Reading the interface between a minibinder and a NodB homology domain protein

The target is a NodB homology domain-containing protein from Actinomycetes, and the sequence used here may cover just one of its domains. The site is a mostly helical surface with a mixture of nonpolar and charged side chains.

Target sequence: MSLPEGTEPVALTFDCCGGPGGDTLDEALVKALRGSGTAATFFLAGQWVEANPALTEELAADPLFEIANHGTAHQPLSVSGASAYGIAGTTDAGAVYDEIMGAQKLIEERTGTTPTYFRSGTAHLDDVSAEIARSLGLLVVNFNRNGDDGGTLPAPSVSDRLVGMEPGDILLAHSNRPSSGTAAGVTAALPVLRERGMSFARLSDVLPTEAEQD

Starting minibinder, 70 residues long: SSLRIEARMIRKAKKNLEKRIKKNERKLARAIASGDDDEAVESYKRIIRTLKALLKILRKRLRKLEEELQ

Structure prediction before any mutation:
Amino acid sequence: MSLPEGTEPVALTFDCCGGPGGDTLDEALVKALRGSGTAATFFLAGQWVEANPALTEELAADPLFEIANHGTAHQPLSVSGASAYGIAGTTDAGAVYDEIMGAQKLIEERTGTTPTYFRSGTAHLDDVSAEIARSLGLLVVNFNRNGDDGGTLPAPSVSDRLVGMEPGDILLAHSNRPSSGTAAGVTAALPVLRERGMSFARLSDVLPTEAEQD
Amino acid sequence: SSLRIEARMIRKAKKNLEKRIKKNERKLARAIASGDDDEAVESYKRIIRTLKALLKILRKRLRKLEEELQ
């Protein structure tokens, strides 16, 4: 998934998944984005928000940044083919609702704003789960550039992936892995991209809102 | 309050679900009329059944929340 055809900026998006070993913020990453005036979107899991209420408020207050929904517990949603739908659909539909809307509620309670965009923490978002998210008023956002392989790459590899971006790309990286190469790689890449004339946008600057889809 | 936020979210979700069900019912009808393969037709049927099931769950939850908010 990329931005609409003809979109000039790229969208930098960062997942904050939470959970064991994941309840932190990569503060060097945030400092690099702020110091360079770089717009970004943070997909926050509800469990990360619960662990970091003050940081959630700080990210939401920054006009460079946008908060999006990354589910509540970052648990796999196994809504799959017709068999899962037929039997588990009622049970799985309620669980999918709770995973998505739990994060909506936690974020709104902390920030006064309700996210527009959703990205699943699972490897797949099937047709049924995507339609549930859309029915809850969310735009499902994927990516076409993997910047850091879940926060596991060294800085030169992260930098190489970012400098390879083109207008209209959506980058996935991670903002909860402060010991990874992500912050250093992003820091190294941003001057190169800006010298090329690359610009950066929050998702709401370049994607429709829920109201526009109707 | 937390209950008021949840009730507002459910009311909005109900309205959006009703619209999405109708949209998918139209997509299903077009897929059948076009002679689309069985997999495409079954995908729309799965979506519609799941959205309807969720709508029933949310109607029940909203009734309880509105009673608590009185």
């Amino acid at each position: 998934m990329s931005l609409p055809e003809g979109t000039e900026p790229v969208a930098l998006t960062f997942d904050c998944c939470g959970g064991p070993g994941g309840d932190t913020l990569d503060e060097a990453l945030v400092k690099a984005l702020r110091g360079s005036g770089t717009a970004a979107t943070f997909f926050l899991a509800g469990q990360w928000v619960e662990a970091n209420p003050a940081l959630t408020e700080e990210l939401a207050a920054d006009p460079l940044f946008e908060i999006a929904n990354h589910g509540t517990a970052h648990q796999p949603l196994s809504v799959s083919g017709a068999s899962a739908y037929g039997i588990a659909g009622t049970t799985d539909a309620g669980a999918v609702y709770d995973e998505i809307m739990g994060a909506q509620k936690l974020i709104e309670e902390r920030t006064g704003t309700t996210p527009t965009y959703f990205r699943s923490g699972t490897a797949h978002l099937d047709d049924v789960s995507a339609e549930i998210a859309r029915s809850l008023g969310l735009l499902v956002v994927n990516f076409n550039r993997n910047g850091d392989d879940g926060g596991t790459l060294p800085a030169p590899s992260v930098s190489d992936r970012l400098v390879g971006m083109e207008p209209g790309d959506i980058l996935l990286a991670h903002s909860n892995r402060p010991s990874s190469g992500t912050a250093a790689g992003v820091t190294a890449a941003l001057p190169v991209l800006r010298e090329r004339g690359m610009s950066f946008a929050r998702l709401s600057d370049v994607l429709p809102t829920e109201a526009e889809q109707d | 309050s937390s209950l008021r936020i949840e009730a507002r979210m459910i009311r909005k979700a109900k309205k959006n679900l009703e619209k999405r069900i109708k949209k998918n019912e139209r997509k299903l009808a077009r897929a059948i009329a076009s002679g689309d393969d069985d997999e495409a037709v079954e995908s729309y049927k799965r979506i519609i059944r799941t959205l309807k099931a969720l709508l029933k769950i949310l109607r029940k939850r909203l009734r309880k929340l509105e009673e608590e908010l009185q």

The site takes in one helical stretch of the target from Ala93 to Glu109 and another from Asp127 to Leu136, along with Glu210 and Asp214 near the end of the chain. The binder meets it with two helices. All structures and binding effects described here are inferred by computation, not observed in experiments. Each step alters the running best, initially the starting design, and is compared with it. Substitutions carry forward only where stated.

Problem 1. What happens with methionine 9 to tyrosine in the binder's first helix, together with leucine 51 to isoleucine in its second?

Solution. The pair is predicted to be harmless but no help, so the starting design stays. Like Met9, Tyr9 lies against target Met101, Gln104 and Lys105. It also reaches Thr114 and trades packing against Glu108 for a hydrogen bond. Position 51 shifts from target Ile132 to Glu131, and binder Ser2 loses its hydrogen bond to Lys105. The gains and losses may cancel.

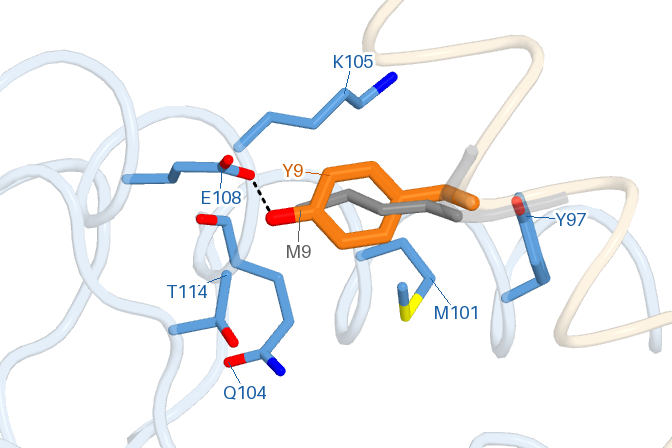
Methionine 9 to tyrosine near target Met101, Lys105 and Glu108, with the old side chain gray, the new one orange and target residues blue. Only one of the repeated predictions is pictured each time, with dashes for its possible hydrogen bonds; some don't hold up in repeat predictions, and the text doesn't count them.

Problem 2. How does leucine 54 to isoleucine, in the second helix, fare?

Solution. Computed binding goes down sharply. Leu54 nestles among target Ala93, Tyr97 and Ile132, spanning both helical stretches, whereas the variant cannot be placed reliably. Isoleucine is the same size but branches nearer the backbone, so shape may matter here.

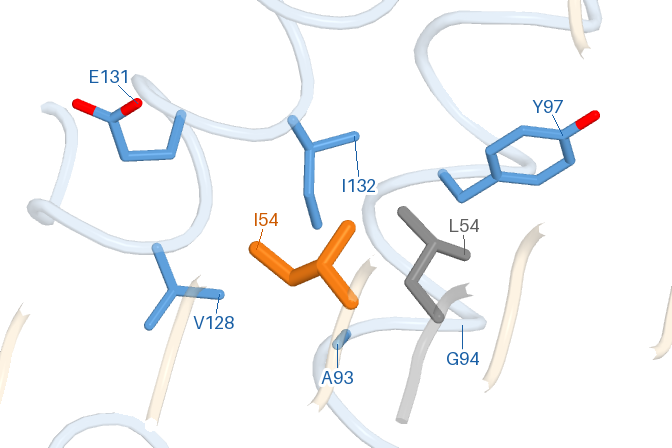
Leucine 54 to isoleucine, with target Ala93, Tyr97 and Ile132.

Problem 3. What does methionine 9 to aspartate do?

Solution. The modelled interface deteriorates. Methionine stretches across target Met101, Gln104, Lys105 and Glu108, while aspartate touches only Met101. Binder Ser2 and Glu6 lose their links to Lys105, although binder Asn16 gains a hydrogen bond to the backbone of target Ser135. A short, charged side chain probably covers this patch poorly.

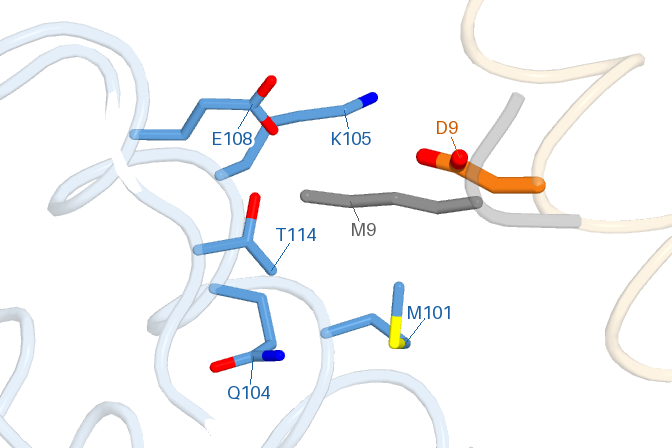
Methionine 9 to aspartate, with target Met101, Gln104, Lys105 and Glu108.

Problem 4. What follows from leucine 17 to lysine, in the first helix?

Solution. It is predicted to be very harmful. Leu17 rests against target Ser135, and with lysine no dependable binding arrangement emerges. One possible reason is the cost of partly burying a charge.

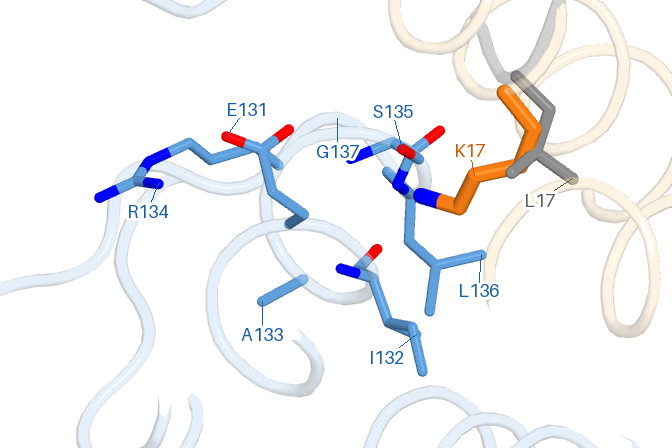
Leucine 17 to lysine, overlaid on the earlier design's pose near target Ser135 and Leu136.

Problem 5. How does the design respond to lysine 27 to arginine, further along that helix?

Solution. Computed binding goes up, and Arg27 joins the running best. Neither side chain holds a consistent contact with the target at this stage. Binder Arg20 gains a salt bridge to target Asp214, so the benefit may be indirect.

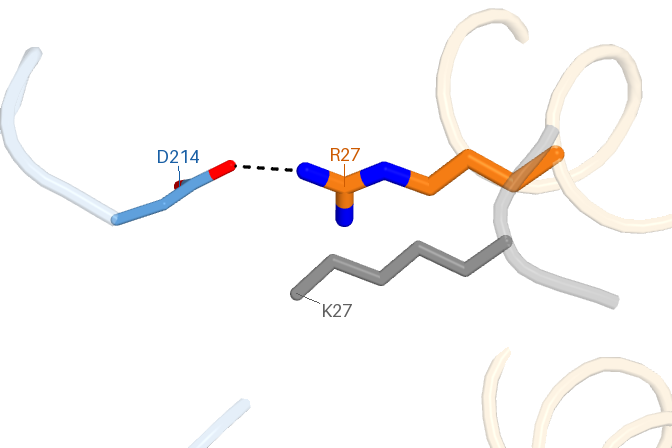
Lysine 27 to arginine, with target Asp214.

Problem 6. What comes of pairing arginine 8 to histidine, in the first helix, with leucine 58 to valine, in the second?

Solution. The modelled interface deteriorates badly. His8 does not replace the salt bridge from Arg8 to target Glu108, though Val58 still meets target Tyr97 as leucine does. Binder Ser2 and Leu51 also lose touch with target Lys105 and Glu131, respectively. This step alone cannot divide the blame.

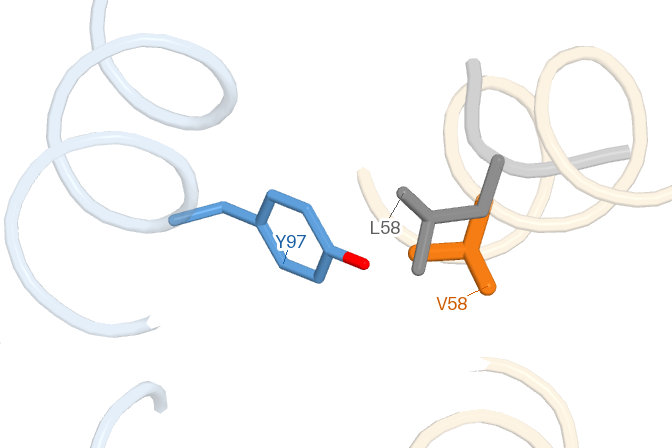
Leucine 58 to valine, with target Tyr97.

Problem 7. What is the effect of alanine 13 to asparagine, in the first helix?

Solution. Computed binding is about level, and the running best stands. Ala13 only grazes target Tyr97, Ser135 and Leu136. In the variant the binder sits differently, with Asn13 against target Asp92 and hydrogen bonded to the backbone of Val79 and Ala93. These bonds belong to another arrangement, so they are not simple additions to the old interface.

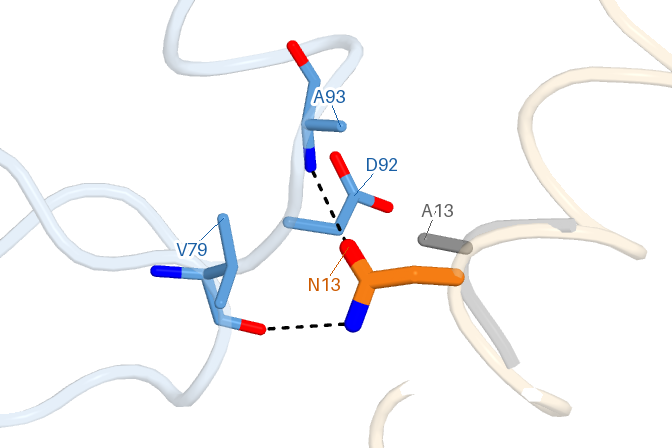
Alanine 13 to asparagine, with the old binder overlaid on the new pose near target Val79, Asp92 and Ala93.

Problem 8. What does leucine 58 to valine do alone?

Solution. It is predicted to be harmful. Valine still touches target Tyr97 but, being shorter, may fit less snugly. Binder Leu51 again leaves target Glu131, while binder Ile5 picks up Glu108. The larger drop in step 6 suggests that His8 adds damage there.

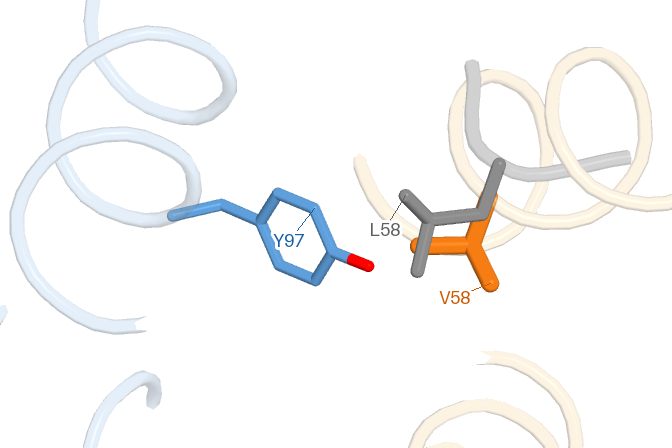
Leucine 58 to valine beside target Tyr97.

Problem 9. How does lysine 12 to phenylalanine, in the first helix, turn out?

Solution. The modelled interface improves, and Phe12 is carried forward. Lys12 pairs with target Glu210 in the starting design but has no lasting partner in the running best. The ring settles against target Gly137, whose lack of a side chain may leave room for it.

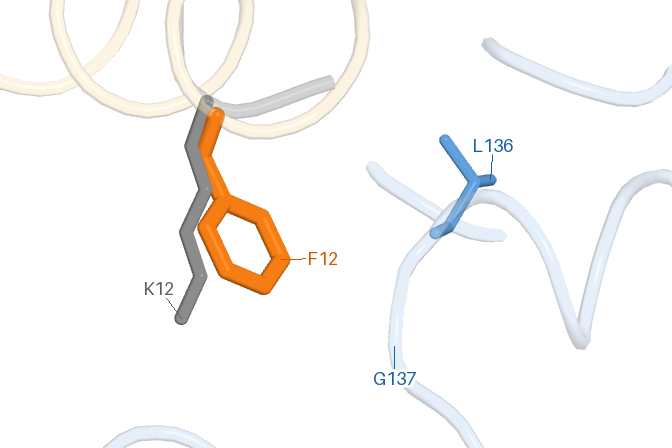
Lysine 12 to phenylalanine, with target Leu136 and Gly137.

Problem 10. What about threonine 50 to valine, in the second helix?

Solution. Computed binding is essentially unchanged, so Thr50 remains. Both side chains touch target Val128. Valine, with a methyl in place of the hydroxyl, also reaches target Val79, to no evident advantage.

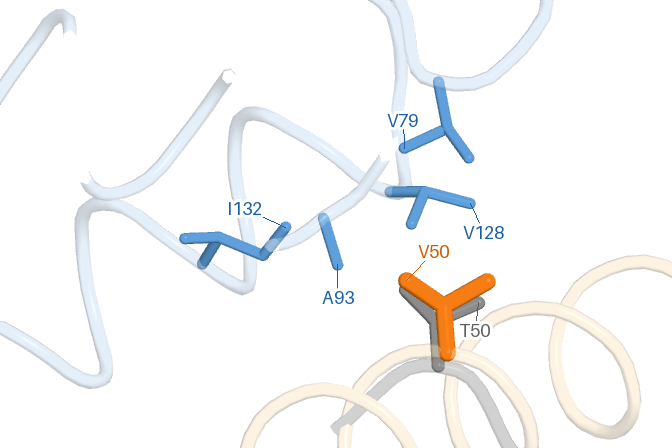
Threonine 50 to valine, with target Val79 and Val128.

Problem 11. What results from phenylalanine 12 to arginine plus arginine 20 to phenylalanine, both in the first helix?

Solution. Together they are predicted to be helpful, and both enter the running best. Position 12 gives up target Gly137 and finds no regular partner. Position 20 loses salt bridges to target Glu131 and Glu210, but its ring keeps the packing against Arg134 and Ser135 and extends it to Glu131. Binder Asn16 and Leu17 stop packing against Ser135. Neither substitution can be credited separately from this result.

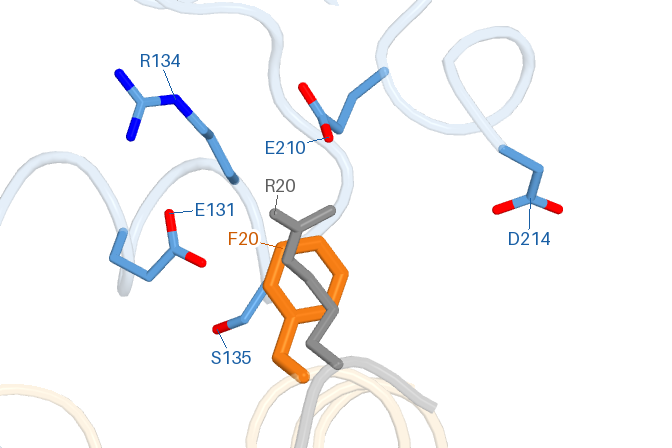
Arginine 20 to phenylalanine, with target Glu131, Arg134 and Ser135.

Problem 12. How does methionine 9 to tyrosine fare by itself on this design?

Solution. Computed binding goes down steeply. Tyrosine retains methionine's contacts with target Met101, Gln104, Lys105 and Glu108 and adds a hydrogen bond to Glu108. Binder Leu51 gains target Glu131, while binder Ser2 loses Lys105. These contacts hardly explain so large a fall. Step 1 differs in both background and companion substitution, and either could account for the contrast.

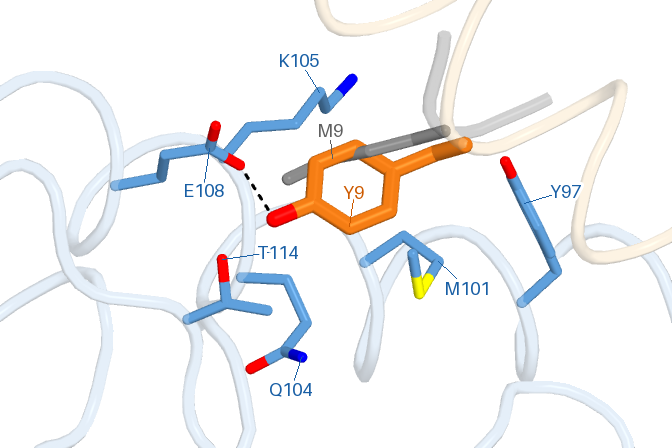
Methionine 9 to tyrosine, with target Met101, Gln104, Lys105 and Glu108.

Problem 13. What do phenylalanine 20 to asparagine and, one helical turn along, asparagine 24 to arginine do together?

Solution. The pair is predicted to be harmful. Asn20 offers a hydrogen bond to target Ser135 in place of the ring's broad packing. Arg24 lies against target Glu131, replacing a hydrogen bond with a salt bridge, but the bridge that binder Arg27 by now makes to Glu131 disappears, perhaps through competition. Hydrogen bonds from binder Asn16 and Ser43 go too.

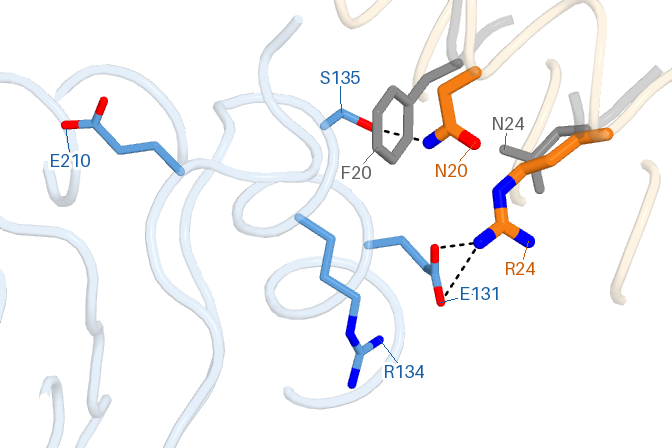
Phenylalanine 20 to asparagine and asparagine 24 to arginine, with target Glu131, Arg134 and Ser135.

Problem 14. What happens with phenylalanine 20 to arginine, leaving binder Arg12 in place?

Solution. The modelled interface deteriorates greatly. Arg20 still lies along target Arg134 and Ser135 and forms a salt bridge to Glu131, while binder Arg27 loses its own. New contacts from binder Leu17, Lys23 and Leu51 do not compensate. This isolates the value of Phe20, which may cover the carbon-rich parts of these target side chains while leaving the charge of Glu131 available to Arg27.

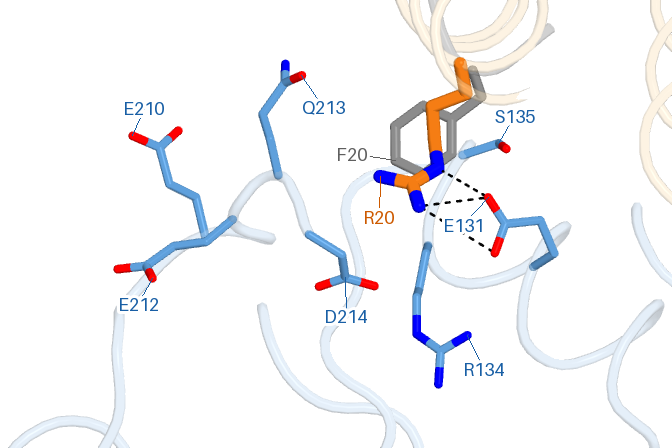
Phenylalanine 20 to arginine, with target Glu131, Arg134 and Ser135.

Problem 15. How do glutamate 6 to histidine, in the first helix, and leucine 54 to glutamate work out?

Solution. The combination is predicted to be severely harmful, and the binder has no trustworthy placement. It removes the acid that pairs with target Lys105 and puts a charge where Leu54 meets target Ala93, Tyr97 and Ile132. Burying that charge is plausibly costly, but either substitution could contribute.

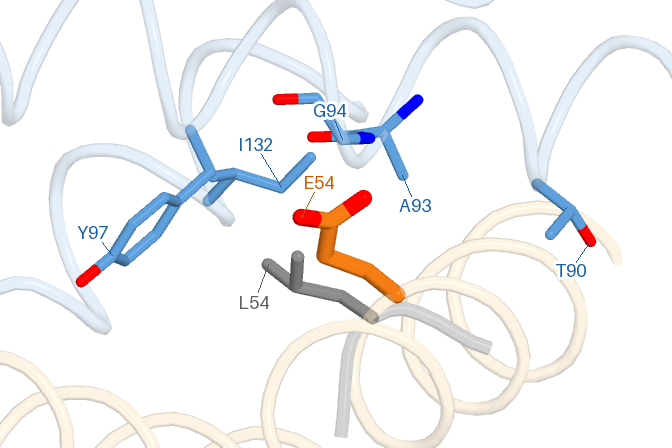
Leucine 54 to glutamate, overlaid on the earlier design's pose near target Ala93, Tyr97 and Ile132.

Problem 16. What follows from serine 2 to glycine, at the start of the first helix, with phenylalanine 20 to histidine?

Solution. Computed binding goes down. Ser2 hydrogen bonds to target Lys105 and Glu109, which glycine merely brushes. The smaller, more polar His20 keeps target Arg134 and Ser135 but not Glu131, and binder Asn16 loses its bond to the Ser135 backbone. The two substitutions' effects cannot be separated.

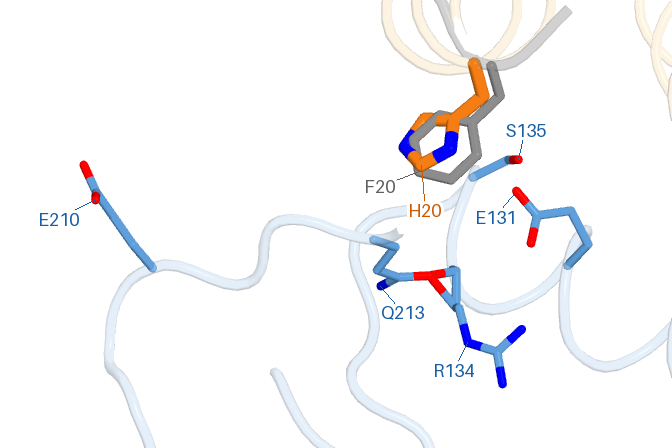
Phenylalanine 20 to histidine, with target Glu131, Arg134 and Ser135.

Problem 17. What does leucine 54 to isoleucine do on the present running best?

Solution. Once more the modelled interface deteriorates sharply. This time isoleucine does reach leucine's partners, target Ala93, Tyr97 and Ile132. However, binder Asn16 and Ser43 lose their hydrogen bonds, and binder Ile5 replaces Met9 against target Glu108. The altered branching may disturb how the whole binder sits.

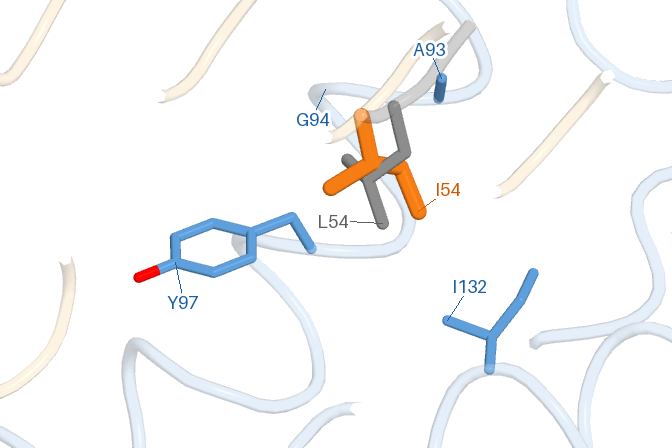
Leucine 54 to isoleucine, with target Ala93, Gly94, Tyr97 and Ile132.

Problem 18. What is the effect of arginine 8 to leucine combined with serine 43 to aspartate, in the second helix?

Solution. This step is predicted to be harmful. Position 8 loses its salt bridge to target Glu108. Where Ser43 hydrogen bonds to target Asp127, aspartate brings like charges together, and binder Arg46 loses its bridge to that residue. Repulsion and lost pairing may both play a part.

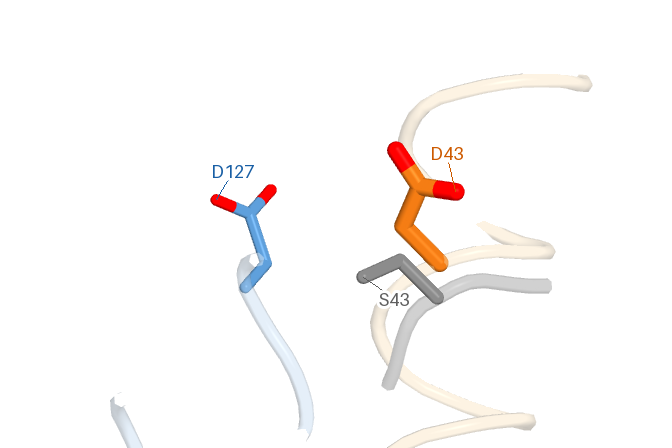
Serine 43 to aspartate, with target Asp127.

The overall best design comes from step 11, and its computed binding is far above that of the start, with a confidently predicted interface. Its net substitutions are lysine 12 to arginine, arginine 20 to phenylalanine and lysine 27 to arginine.

Final sequence: SSLRIEARMIRRAKKNLEKFIKKNERRLARAIASGDDDEAVESYKRIIRTLKALLKILRKRLRKLEEELQ

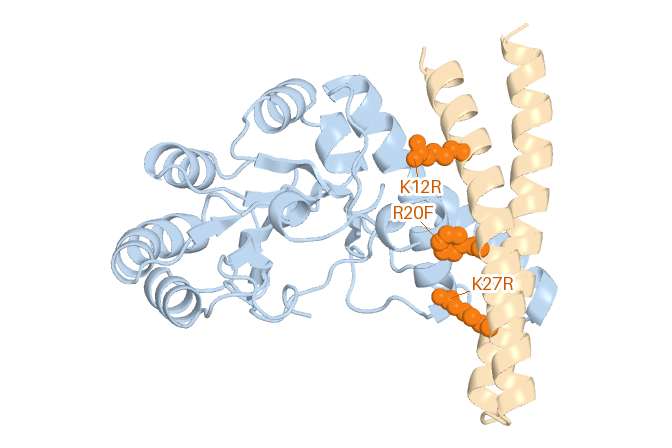
The final complex, with the target pale blue, the binder pale orange and the side chains that differ from the start as orange spheres.

Against this target, the predictions favor closely fitted nonpolar side chains surrounded by polar partners. On the binder's second helix, that means leucine at 54 against target Ala93, Tyr97 and Ile132, and leucine at 58 against Tyr97, with binder Ile47, Thr50 and Leu51 extending the packing over target Val128 and Ile132. On the first helix, they favor a flexible methionine at 9 beside target Met101 and phenylalanine at 20 across Glu131, Arg134 and Ser135.

Around these, the favored model pairs binder Ser2 and Glu6 with target Lys105, and binder Asn16 with the Ser135 backbone. The target's acids are met by positive charges or hydrogen bond donors from the binder: Glu108 by Arg8, Glu131 by Asn24 and Arg27, Asp127 by Ser43 and Arg46, Asp98 by Arg61 and Asp214 by Lys19. Most of these pairings are not tested individually.

The predictions argue against isoleucine at binder position 54, valine at 58, lysine at 17, aspartate at 9 and, in the final design, tyrosine at 9 or arginine at 20. Less directly, they discourage smaller polar residues at 20 and an acid facing target Asp127. An added hydrogen bond or salt bridge is not enough by itself to raise computed binding.